# Side-chain replacements in a nanobody against a putative transcriptional regulator

The target was a putative transcriptional regulator, or possibly one domain of it: MAKRPLTIPDSELDVLKVLWDRGQATVREVLETLRTAGRQWSYATVATLLDRLETKGVVTSDRSELAFVYRPAITTQEVRQKRVNNLVEKLYQGETGLLVLHLLKSHPLDARQAKEVQSVLEEMTGDASRKRGNDSSPSA

The starting nanobody, numbered sequentially along its chain, was: QVQLQESGGGLVQAGGSLRLSCAASGSDISDNNVGWYRQAPGKQREFVAISLSRGNQYAGSVKGRFTISRDNAKNTVYLQMNSLEPEDTAVYYCNVLIDDEEYWGQGTQVTVSA

Modelled complex:
Amino acid sequence: MAKRPLTIPDSELDVLKVLWDRGQATVREVLETLRTAGRQWSYATVATLLDRLETKGVVTSDRSELAFVYRPAITTQEVRQKRVNNLVEKLYQGETGLLVLHLLKSHPLDARQAKEVQSVLEEMTGDASRKRGNDSSPSA
Amino acid sequence: QVQLQESGGGLVQAGGSLRLSCAASGSDISDNNVGWYRQAPGKQREFVAISLSRGNQYAGSVKGRFTISRDNAKNTVYLQMNSLEPEDTAVYYCNVLIDDEEYWGQGTQVTVSA
Repeated sequence: MAKRPLTIPDSELDVLKVLWDRGQATVREVLETLRTAGRQWSYATVATLLDRLETKGVVTSDRSELAFVYRPAITTQEVRQKRVNNLVEKLYQGETGLLVLHLLKSHPLDARQAKEVQSVLEEMTGDASRKRGNDSSPSA
Repeated sequence: QVQLQESGGGLVQAGGSLRLSCAASGSDISDNNVGWYRQAPGKQREFVAISLSRGNQYAGSVKGRFTISRDNAKNTVYLQMNSLEPEDTAVYYCNVLIDDEEYWGQGTQVTVSA
């Protein structure tokens, strides 16, 4: 099978979050949870979304019961990475730098976070080997 | 554009059988899950069956009597309804989810007389 990026749309993520919160669920349990949160999906839609997640290897099902019971097979961190990759492709045309700039401009960083970001940028550009001039530069 | 058209409804006596069809146009639904719903007068629309890639599912009230199947060459999904009861009287709708949008047919009337 060809290696393709795993894509998890918002609709499938909503369903997967229910499984993470509950540990496991049937289609009806997912449906009822989502209706309580204001999502007006049909049974067929929820069943389809779970089926898609299972085909992607993101969930598994136990079919020994009258109703199928689904469980997550992928972690929250793995999904975060997939979603960030998708966002970059869809809204920033694959240009990760545009997303980074957007986030930095719209969300202030504390000093620790800023230092961590600076360090990562230096590693990416090789700036870790370049020194800014000391305060003791000749013109000072 | 995606369109679904149900057919095969009609009047049938209790204990009888009907086969409903849901023909799709505007998109190939071979890789899509197709569901069936029904709505009796004065009641909310309720789930009947769905064709899933990893196994079909049925409402408890129809399990063992109704069977969903598909003919991908005709881009069509079927609902075989056996041992029909007056409580099965309803308008039957098919639906499909394509690119996170639900598409519904116009419905076909099934009437089961005592």

All structures and binding effects here are model predictions, and experiments might show otherwise.

## L52->R

With L52->R engineered into CDR2, the target was predicted to find the binder a tighter partner. Leucine had rested against target A47 and D51. Arginine kept that packing while adding a salt bridge to D51 and a hydrogen bond to target Y70. Its long stem and polar tip probably suited this mixed surface, although neighboring binder S53 lost a side-chain bond to D51. This became the working design.

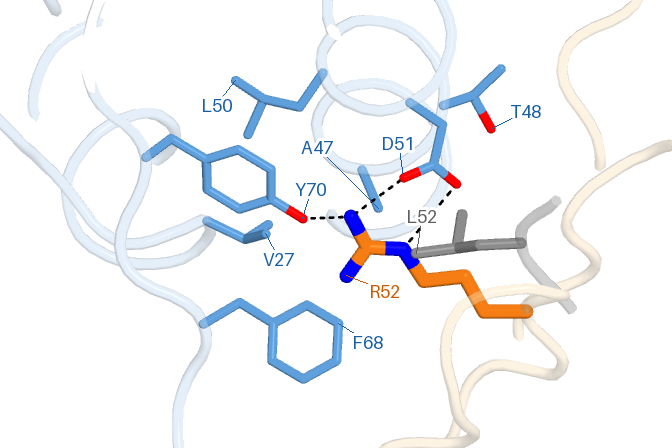
L52->R near target A47, D51 and Y70, with the old side chain gray, the new one orange and target residues blue. Only one of the repeated predictions is pictured each time, with dashes for its possible hydrogen bonds; the text follows the consensus of the predictions, so the two can differ.

## R54->H, Q57->I and N95->F

When R54->H, Q57->I and N95->F were made, predicted recognition improved greatly. In CDR2, binder R54 had formed salt bridges with target D51 and E54 but lay near the like charge of target R63. Histidine gave up both the bridges and the repulsion, packing against target D51, E54 and T55 and keeping a hydrogen bond to T55.

Binder position 57 exchanged a hydrogen bond to target Y43 for packing against Y43 and F68. In CDR3, position 95 exchanged a bond to target S42 for contact with A44. Charge relief and nonpolar burial may both have helped, even as binder R52 lost its salt bridge. All three replacements were carried forward.

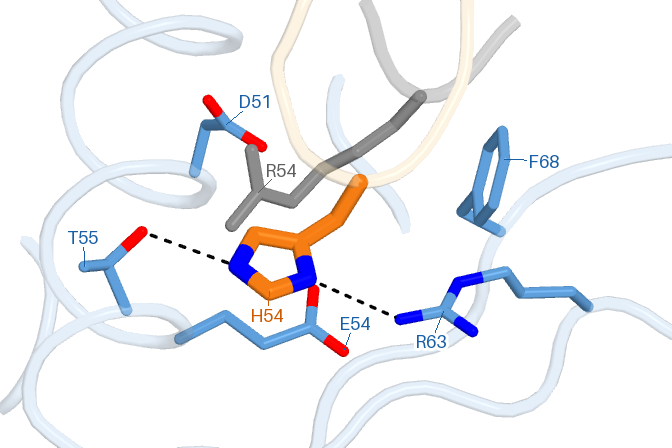
R54->H beside target D51, E54, T55 and R63.

## N33->P

The prediction for N33->P, in CDR1, was that binding went down. Asparagine had hydrogen-bonded to target T48 and D51, whereas proline, with no polar side-chain group, kept only the packing on T48. The lost bonds probably explained the decline, and the working design stood.

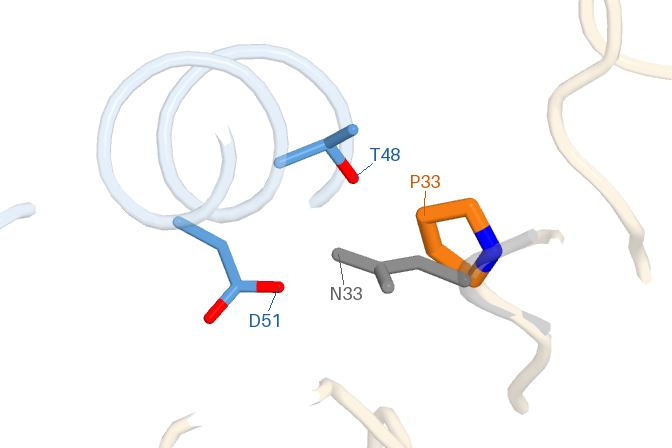
N33->P beside target T48 and D51.

## I50->V, G55->R and L97->F

Grafting I50->V, G55->R and L97->F onto the working design greatly loosened its predicted grip. Binder I50 had touched target A44, G55 had grazed F68, and L97 had lain against T45 and T48. The variant could not be placed reliably, so its contacts were unknown. Bulk at 55 or 97 may have crowded the interface, and the set was dropped.

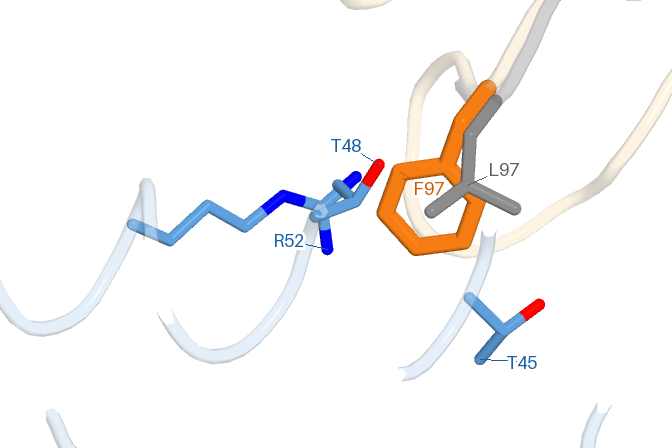
L97->F, laid onto the earlier design's pose, near target T45, T48 and R52.

## R52->N, G55->Y and D100->H

Once R52->N, G55->Y and D100->H were introduced, the binder was expected to be a far looser partner, and it was not kept. No dependable binding geometry emerged. The replacements removed the arginine that reached target Y70, the glycine beside target F68, and the CDR3 aspartate that bonded to target S11 and R52. Any of these could have mattered.

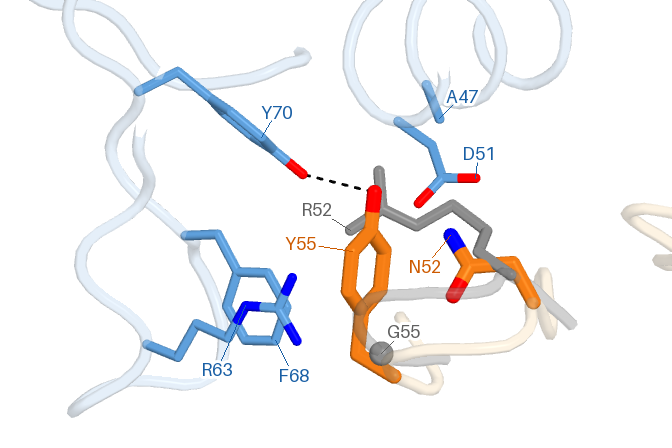
R52->N and G55->Y near target A47, D51, F68 and Y70.

## N56->L

After N56->L, modelled recognition continued essentially unaltered. Both side chains only brushed target F68, so this CDR2 position apparently offered leucine little to bury against. The working design retained asparagine.

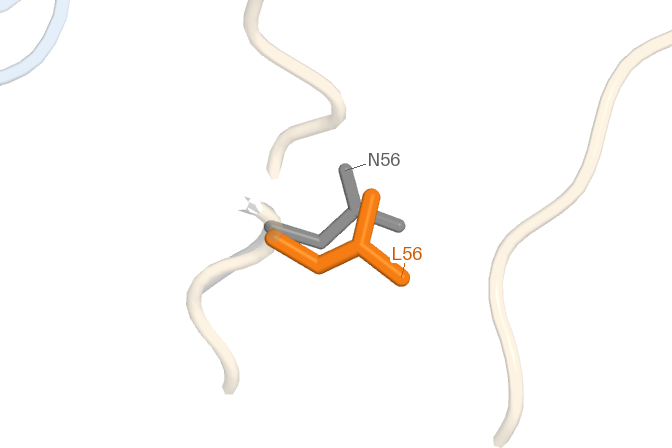
N56->L, with no target residue close enough to be drawn.

## R52->L, H54->R and Y58->F

For R52->L, H54->R and Y58->F, the computed call was weaker binding. Leucine packed against target A47, D51 and F68 but lost the hydrogen bonds to Y70 and the A47 backbone. Arginine regained its salt bridge to target E54, along with its unfavorable approach to R63. Binder position 58 made no lasting contact either way, so the two reversions were the likelier cause. None was adopted.

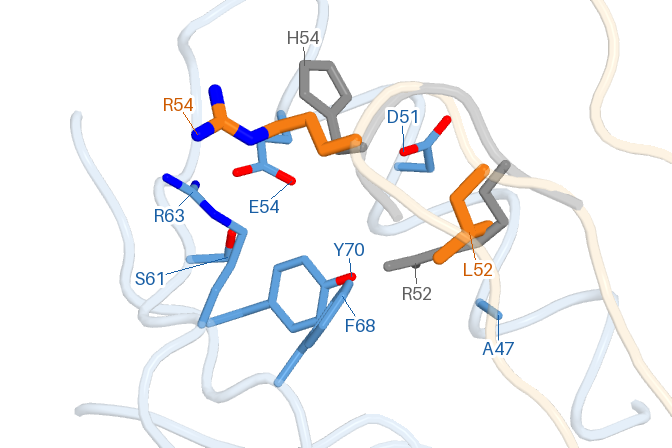
H54->R and R52->L near target D51, E54, R63 and Y70.

## G55->T, L97->V and D100->G

Adding G55->T, L97->V and D100->G loosened the predicted grip sharply. Threonine gained packing on target F68, but the shorter valine kept only T48 and no longer reached T45. Glycine forfeited the hydrogen bond to target S11 and the salt bridge to target R52. Binder H54 also lost its bond to target T55, suggesting that CDR2 had shifted while CDR3 lost contact. The working design was unchanged.

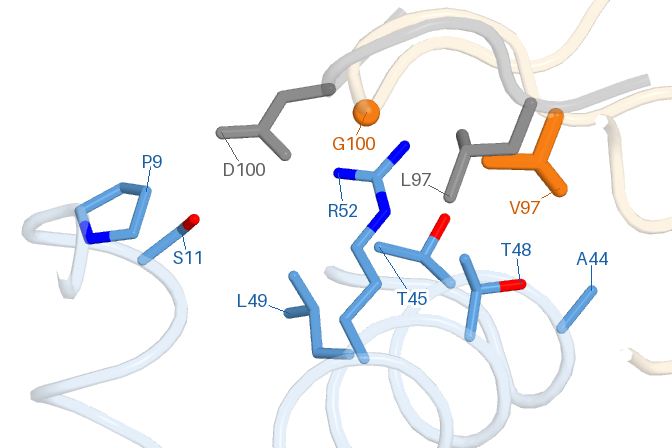
L97->V and D100->G near target S11, T45, T48 and R52.

## S53->D, N56->S and I57->L

With S53->D, N56->S and I57->L built into CDR2, the target was predicted to find a looser partner. Binder position 53 kept its backbone bond to target D51 but now placed a negative charge beside that aspartate. Leucine held target F68 and lost Y43, while position 56 remained peripheral. Repulsion was a plausible cost, and the design was set aside.

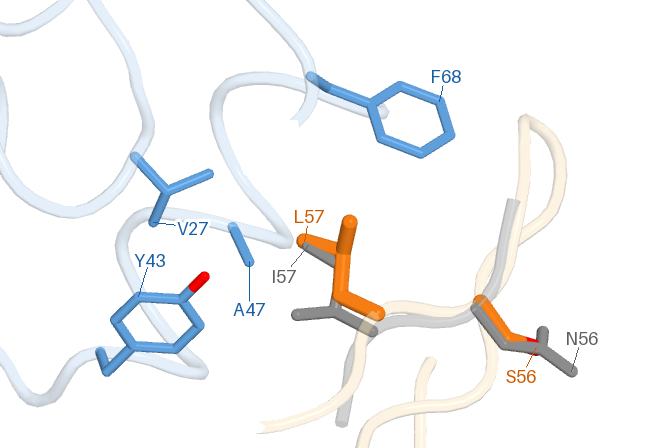
I57->L and N56->S near target Y43 and F68.

## S53->K, I57->L and D100->L

When S53->K, I57->L and D100->L were made, predicted recognition stayed about level. Lysine kept the backbone bond to target D51 without forming a salt bridge, and binder L57 again lost target Y43. Binder L100 traded its polar links for packing against target L49 and R52.

The salt bridge at 100 thus seemed dispensable in this combination, perhaps because packing compensated. The tolerance of I57->L here also pointed toward S53->D as the preceding design's liability. Nothing was carried forward.

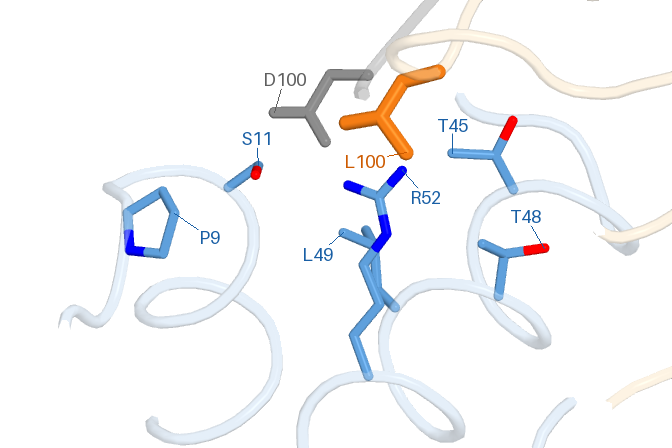
D100->L near target S11, L49 and R52.

## R52->T, G55->Y and E102->M

The forecast for R52->T, G55->Y and E102->M was that binding fell steeply, and no trustworthy complex was obtained. Threonine was probably too short to reach target Y70, and methionine was ill suited to the hydrogen bonds that binder E102, in CDR3, had made with target S42 and T45. Binder G55 had again gained a side chain. These effects could not be separated, and the set was discarded.

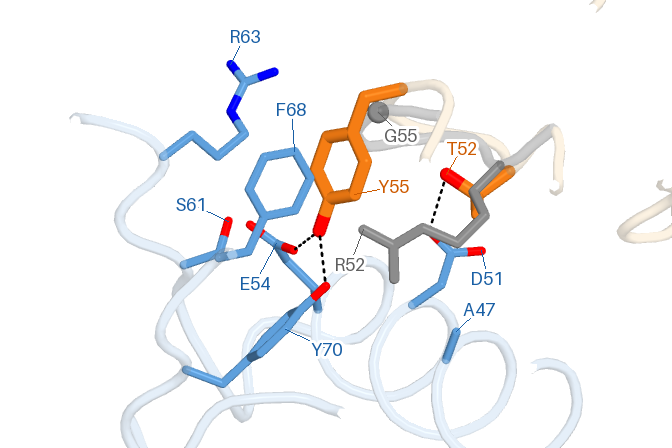
G55->Y and R52->T near target D51, F68 and Y70.

## S53->A, G55->I and L97->M

Placing S53->A, G55->I and L97->M on the working design greatly weakened its expected grip, and they were not retained. The variant's position on the target was uncertain. Alanine could in principle have kept the backbone bond to target D51, and methionine might have covered T45 and T48 as leucine had.

Suspicion therefore fell on binder position 55, where every design lacking glycine had fared far worse. Glycine may have permitted a turn that other residues strained, although it was never replaced alone.

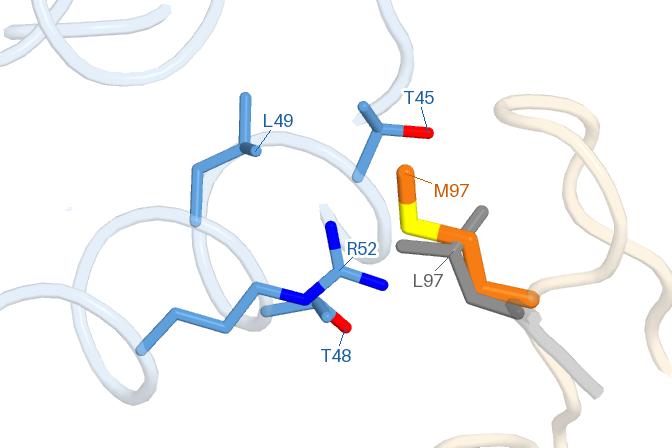
L97->M near target T45, T48, L49 and R52.

## I98->L

With I98->L in CDR3, the binder was predicted to be a practically unchanged partner. Neither isomer engaged the target consistently, and small contact gains elsewhere brought no clear benefit. The working design kept isoleucine.

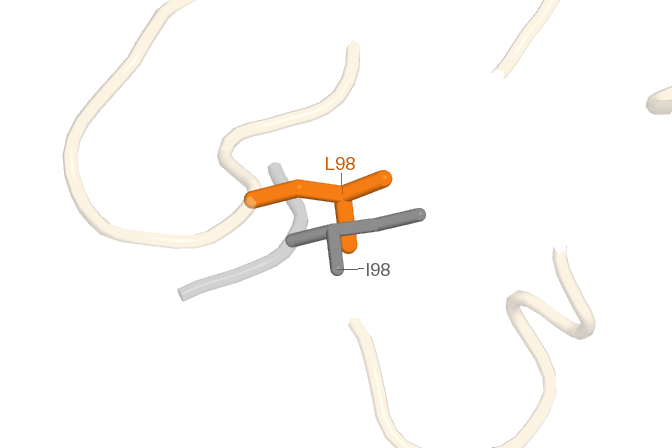
I98->L, with no target residue close enough to be drawn.

## N32->Q, N33->P and Y58->F

When N32->Q, N33->P and Y58->F were combined, predicted recognition improved. In CDR1, the longer glutamine formed a hydrogen bond to target R52, where asparagine had made no regular contact. Proline again gave up its hydrogen bonds but now packed against both target T48 and D51. Binder F58 stayed out of contact, while binder I50, F95 and L97 gained packing on target A47, T45 and L49, respectively.

Since proline alone had been unfavorable, its effect either depended on its companions or was outweighed by them. All three entered the working design.

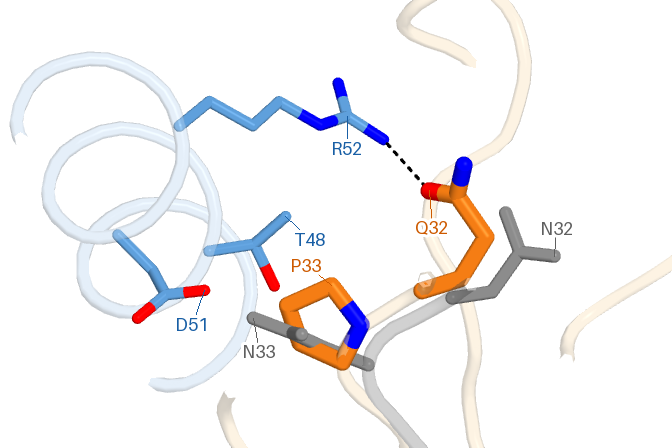
N33->P and N32->Q beside target T48, D51 and R52.

## I50->N, R52->M and H54->K

The call for I50->N, R52->M and H54->K, all in CDR2, was a large drop in predicted binding. Polar asparagine scarcely reached target A47, where isoleucine had covered both A44 and A47. Methionine retained only packing on target D51. Lysine lay against target E54 and R63 but lost histidine's bonds to T55. Losing both nonpolar fit and hydrogen bonds probably accounted for the decline, and the set was dropped.

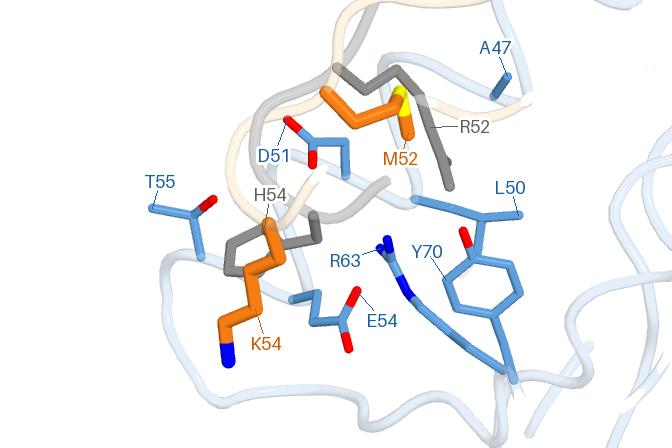
H54->K and R52->M near target D51, E54, T55 and R63.

## What the predictions favored

The best design carried N32->Q, N33->P, L52->R, R54->H, Q57->I, Y58->F and N95->F. It had a confidently modelled interface and was predicted to bind far better than the starting nanobody.

Its sequence was: QVQLQESGGGLVQAGGSLRLSCAASGSDISDQPVGWYRQAPGKQREFVAISRSHGNIFAGSVKGRFTISRDNAKNTVYLQMNSLEPEDTAVYYCFVLIDDEEYWGQGTQVTVSA

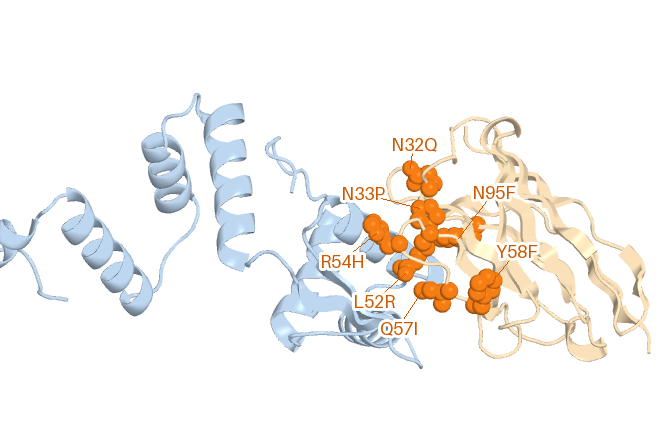
The whole final complex, with the target pale blue, the binder pale orange and side chains that differ from the start shown as orange spheres.

The predictions favored nonpolar cover for the target helix running from Y43 to T55. Binder I50, F95 and L97 covered its small A44, T45, A47 and T48 side chains, and binder I57 met target Y43 and F68. Framework Y37 and F47 supported that patch.

Around it, the preferred binder residues were a long hydrogen-bond donor at 52 to reach target Y70, histidine at 54 against target T55, and glutamine at 32, accompanied by P33, to meet target R52. Binder E102 bonded to target S42 and T45, while position 100 accepted aspartate or, in one combination, leucine. Replacements at binder 56 and 98 changed little.

Although mostly inferred from combined replacements, the changes to avoid in the binder were an acid at 53 beside target D51, a long positive side chain at 54 near target R63, smaller side chains at 50, 52 or 97, and above all the loss of G55.